Interviewer: The target is a nuclear transport factor 2 family protein from a candidate division KSB1 bacterium: MRRIILFAIIAFMPPSAGPAQMRGQAPSESSPQEQEVHDAFSRFADAYVKADTAVLTSLLADDYVHTNADGGVLDKTRWLAFAQTRHEDLQSGKARIDTYRNDDLRIRVYGNTAVVTGRNTTIGVRDGKAWKMNLRFTNVWVKREGRWQRVAFHDSNAAPQ

The starting nanobody, numbered sequentially along its chain, is: EVQLVESGGGLVQPGGSLTLSCAASGFTVSYFIMAWYRQAPGKKRELVAGIYLNDNTNYMDSVKGRFTISRDNAKNSVYLQMNSLRAEDTAVYYCARHASFFGFDELWVNSWGQGTLVTVSS

Designer: All structures and outcomes here are model predictions, not experimental measurements.

Interviewer: In the binder's CDR3, R97 only grazes target T85 and E88. How would you categorise R97L?

Designer: Affinity-reducing, as predicted. The mutant has no reliable pose. Leucine may suit this polar, acidic patch less well than a positive side chain does.

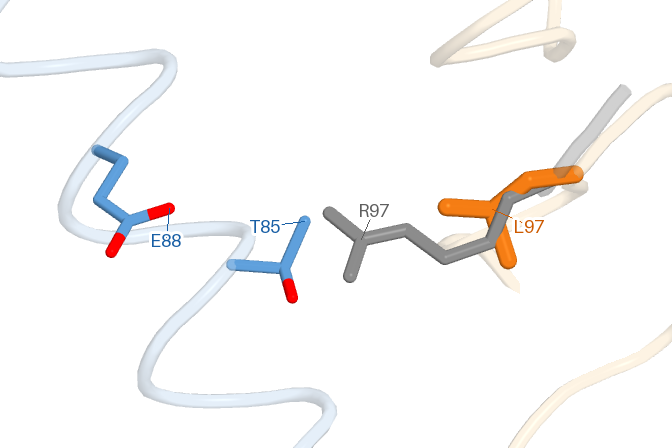
R97L beside target T85 and E88, with the old side chain gray, the new one orange and target residues blue. Each close-up shows one of several predicted models, with close polar atoms joined by dashes; only those that persist from model to model count as bonds in the text.

Interviewer: Also in CDR3, F101 rests against target N68, L74 and F82, while F104 has no lasting contact. What affinity change is expected for F101P/F104L?

Designer: An increase, making this the running best. The pose shifts: P101 keeps F82, binder F102 reaches target N68, and binder N110 hydrogen-bonds to target D89 and touches K94. Proline may shape the loop favorably, but neither edit can be credited alone.

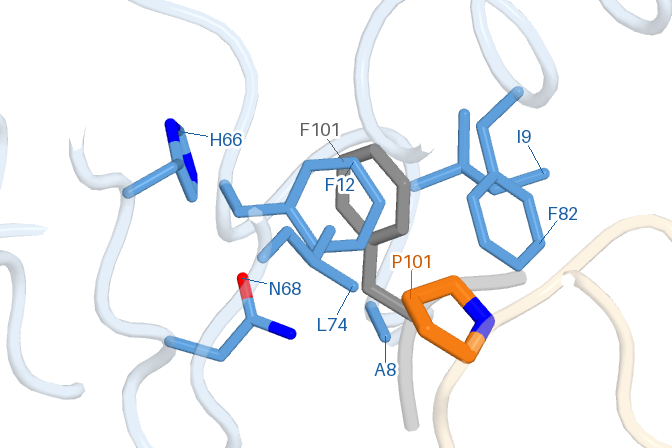
F101P, with target residues including N68, L74 and F82.

Interviewer: That P101 sits against target F82. How does P101S compare with the running best?

Designer: Its predicted affinity falls short. Serine keeps F82 and adds side-chain and backbone hydrogen bonds to target N68, but binder N110 loses its bond to target D89. Proline's rigidity perhaps matters more than the added bonds.

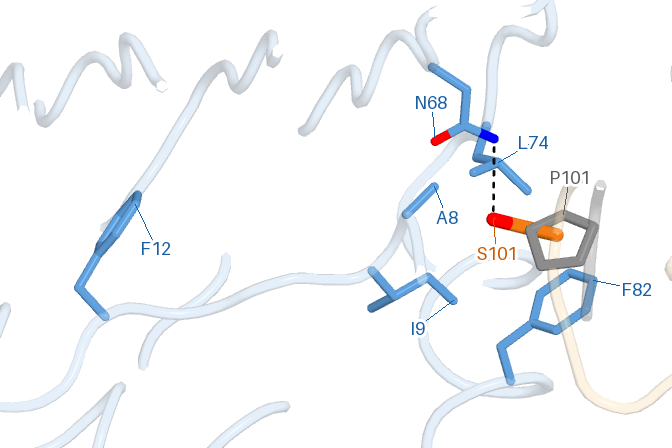
P101S, with target residues including N68, L74 and F82.

Interviewer: Binder L107 touches target R126 and K129, its backbone hydrogen-bonding to R126. Binder N110 bonds to target D89 and touches K94. Would L107S/N110L outcompete the running best?

Designer: No, it is predicted to lose heavily, and no dependable pose emerges. Giving up leucine's packing or asparagine's polar bond could be responsible.

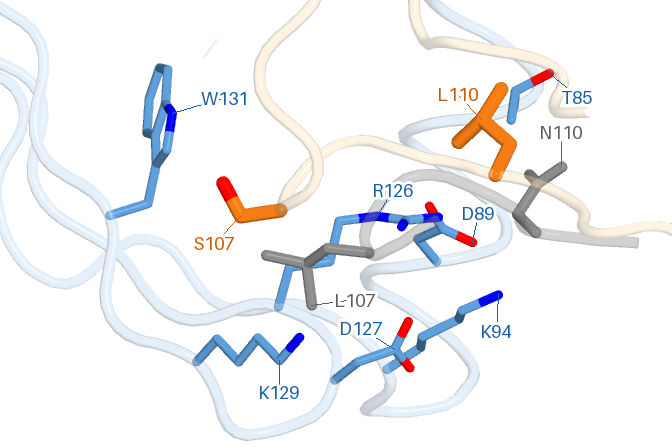
L107S/N110L, with target residues including D89, K94, R126 and K129.

Interviewer: In CDR3, A99 lightly brushes target F82, T85, D89 and R126, and binder S100 brushes F82. Is predicted binding worse or better with A99K/S100K?

Designer: Far worse, with no convincing placement on the target. Two long, positive side chains may crowd the loop or repel R126.

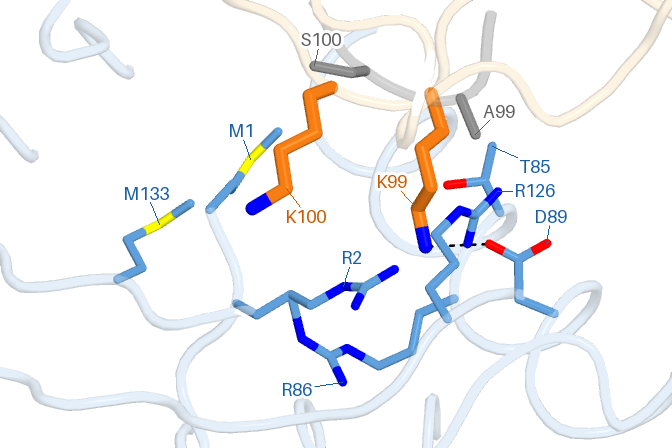
A99K/S100K, with target residues including T85, D89 and R126.

Interviewer: Y31 in CDR1 lies on the target helix at T77, R78 and A81, while V109 in CDR3 skims target K94 and R126. How would you classify Y31G/V109I?

Designer: Strongly affinity-reducing in the prediction, and the pose is uncertain. Losing the aromatic ring seems a likelier cause than slightly enlarging the valine, though neither edit is isolated.

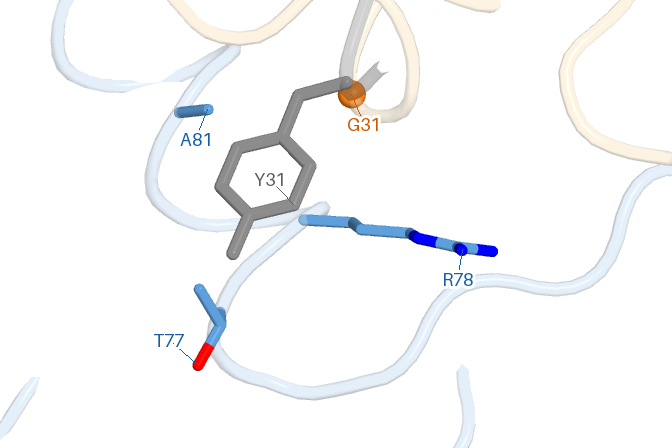
Y31G beside target T77, R78 and A81.

Interviewer: Binder W108 leans on target R126 and W131, and binder A99 has those same faint contacts. What affinity change is expected for A99I/W108M?

Designer: A large decrease, without a trustworthy pose. Methionine lacks the broad, flat face that suits arginine and tryptophan neighbors, and isoleucine may be too bulky at 99. Either could contribute.

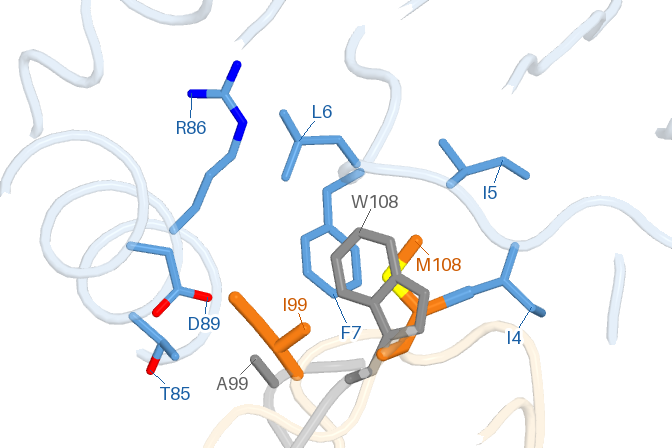
A99I/W108M, with target residues including T85, R86 and D89.

Interviewer: In the running best, binder R97 forms a salt bridge with target E88. How does R97H compare?

Designer: It falls short in predicted affinity. Histidine finds no stable partner. Binder Y52, P101 and V109 gain contacts with target D70, N68 and R126, respectively, but binder F32 leaves target T85, binder F102 leaves N68, and binder N110 loses its hydrogen bond to target D89. Shorter and mostly neutral, histidine probably cannot replace arginine's reach and charge.

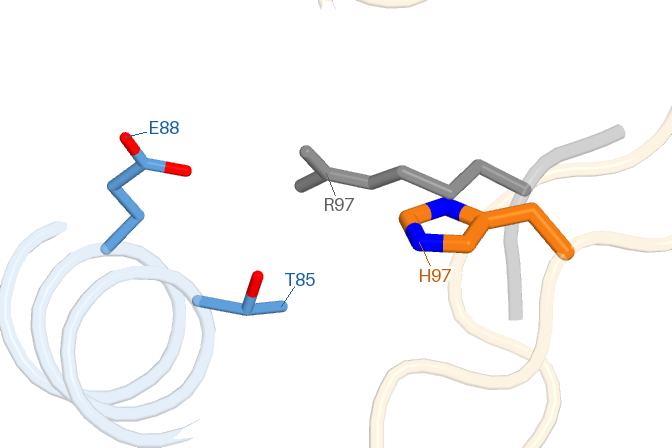
R97H beside target T85 and E88.

Interviewer: I33 in CDR1 makes no consistent target contact. Would I33P outcompete the running best?

Designer: Yes, it is predicted to, and it takes over as the running best. P33 settles against target F82. Binder A99 meets target T85, binder F102 meets target L74, and binder N110 hydrogen-bonds to target E88. Proline's ring suits an aromatic neighbor and may also steady CDR1.

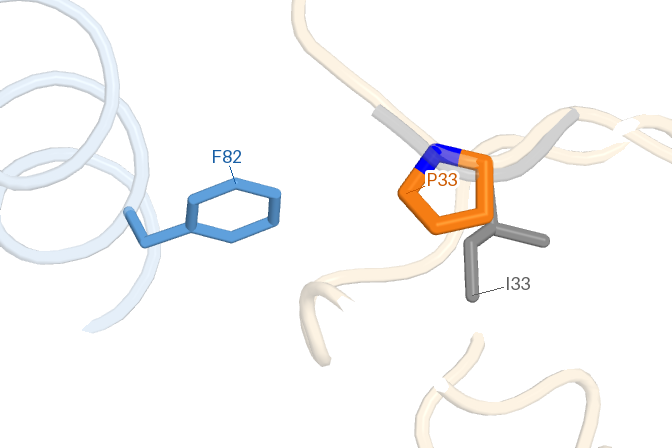
I33P beside target F82.

Interviewer: Binder S100 just grazes target F82. Is modelled binding worse or better with S100Q?

Designer: Better, so Q100 is carried forward. Glutamine also only grazes F82, leaving the gain unexplained by contacts.

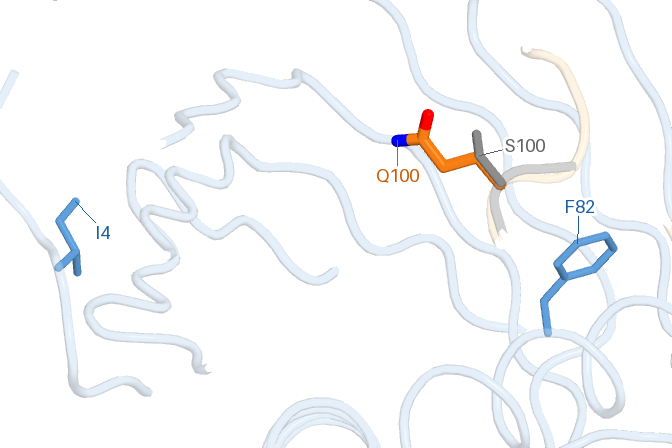
S100Q with target I4 and F82.

Interviewer: The backbone of binder V109 now hydrogen-bonds to target K94 and R126. Which category does V109E fall into?

Designer: Sharply affinity-reducing, by prediction, with no reliable pose. Positive neighbors do not guarantee a salt bridge. Glutamate may be costly to shield from water here, or be repelled by target D89.

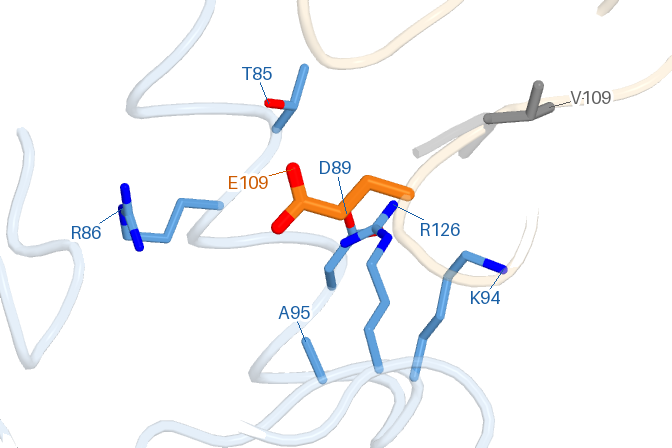
V109E laid onto the earlier design's pose, with target residues including D89, K94 and R126.

Interviewer: Binder N110 rests on target T85 and D89 and hydrogen-bonds to E88. What affinity change is expected for N110W?

Designer: A large decrease. Tryptophan touches T85 and E88, hydrogen-bonds to D89, and bonds to target K94 through its backbone. Binder L107 gains target W131. However, binder R97 trades its E88 salt bridge for a hydrogen bond to T85, and binder Y31 and F32 lose target A81 and T85, respectively. The bulky ring probably unsettles its neighbors along the helix.

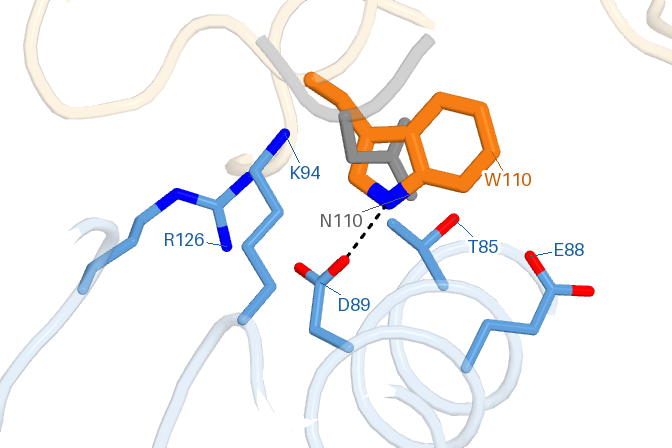
N110W among target T85, E88, D89, K94 and R126.

Interviewer: Binder Q100 has only glancing contact with target F82. How does Q100V compare with the running best?

Designer: Its computed affinity falls short. Valine's contact is equally faint, so the contacts offer no explanation.

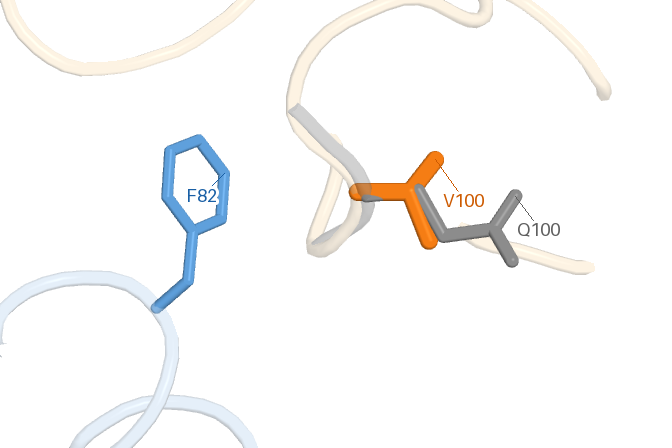
Q100V beside target F82.

Interviewer: Binder A99 sits at the edge of contact with target F82, T85, D89 and R126. Would A99G outcompete the running best?

Designer: No, it is expected to lose. Glycine's backbone hydrogen-bonds to T85, but binder Y31 loses target A81. Removing the methyl group may make the loop too flexible.

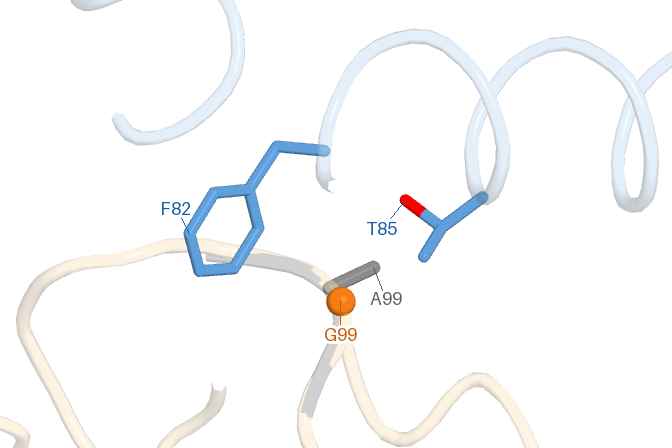
A99G with target F82 and T85, the old binder laid onto the new pose.

Interviewer: Binder R97 pairs with target E88, and its CDR3 neighbor H98 skims target F82. Is predicted binding worse or better with R97E/H98E?

Designer: Far worse, and the mutant has no clear pose. Reversing the charge opposite E88 plausibly turns attraction into repulsion, although H98E may contribute too.

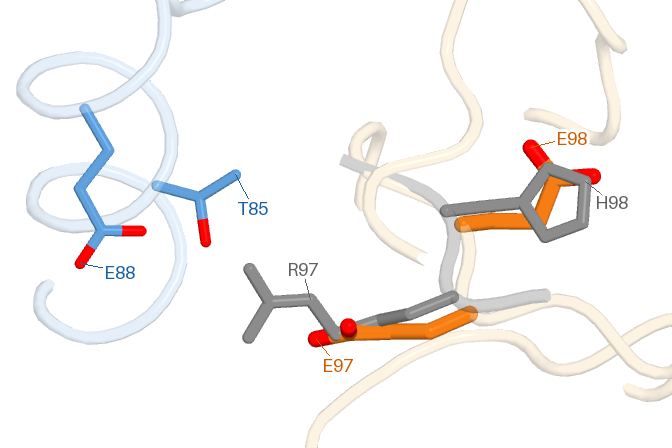
R97E/H98E beside target T85 and E88.

Interviewer: Which design is best overall?

Designer: The one carrying I33P/S100Q/F101P/F104L. It is predicted to bind far better than the starting nanobody, with a confidently modelled interface. Its sequence is: EVQLVESGGGLVQPGGSLTLSCAASGFTVSYFPMAWYRQAPGKKRELVAGIYLNDNTNYMDSVKGRFTISRDNAKNSVYLQMNSLRAEDTAVYYCARHAQPFGLDELWVNSWGQGTLVTVSS

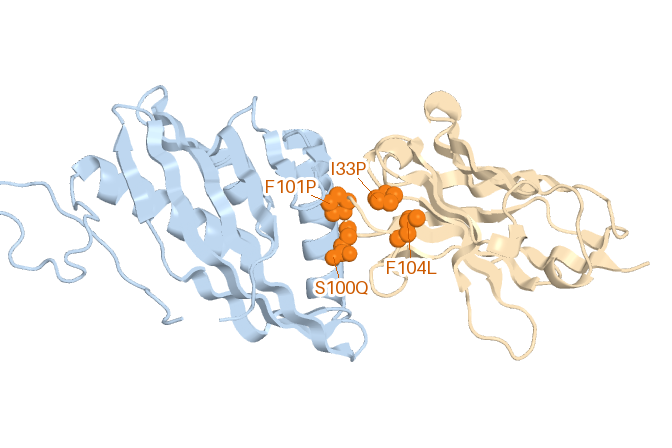
The final complex, with the target pale blue, the binder pale orange and side chains that differ from the start as orange spheres.

Interviewer: What does this target want from a binder?

Designer: The predictions favor rings over the patch around target L74 and F82. Binder Y31 and F32 lay aromatic side chains along the helix, prolines at 33 and 101 meet F82, and binder F102 covers target N68, D70 and G72 through L74.

Around target E88 and D89, they favor polar partners: a long, positive arginine at binder position 97 and a compact asparagine at 110. Binder L107 and W108 supply hydrophobic and aromatic surface against target R126, K129 and W131, while the backbones of binder L107 and V109 hydrogen-bond to R126. Alanine at 99 and glutamine at 100 are preferred despite little direct contact.

The predictions argue against replacing binder R97, or introducing glycine at 99, valine at 100, serine at 101, glutamate at 109 or tryptophan at 110. Enlarging binder A99 or shrinking Y31, L107 or W108 also looks risky, though that evidence comes only from paired edits. Here, mutants that add a hydrogen bond while disturbing established contacts tend to lose predicted affinity.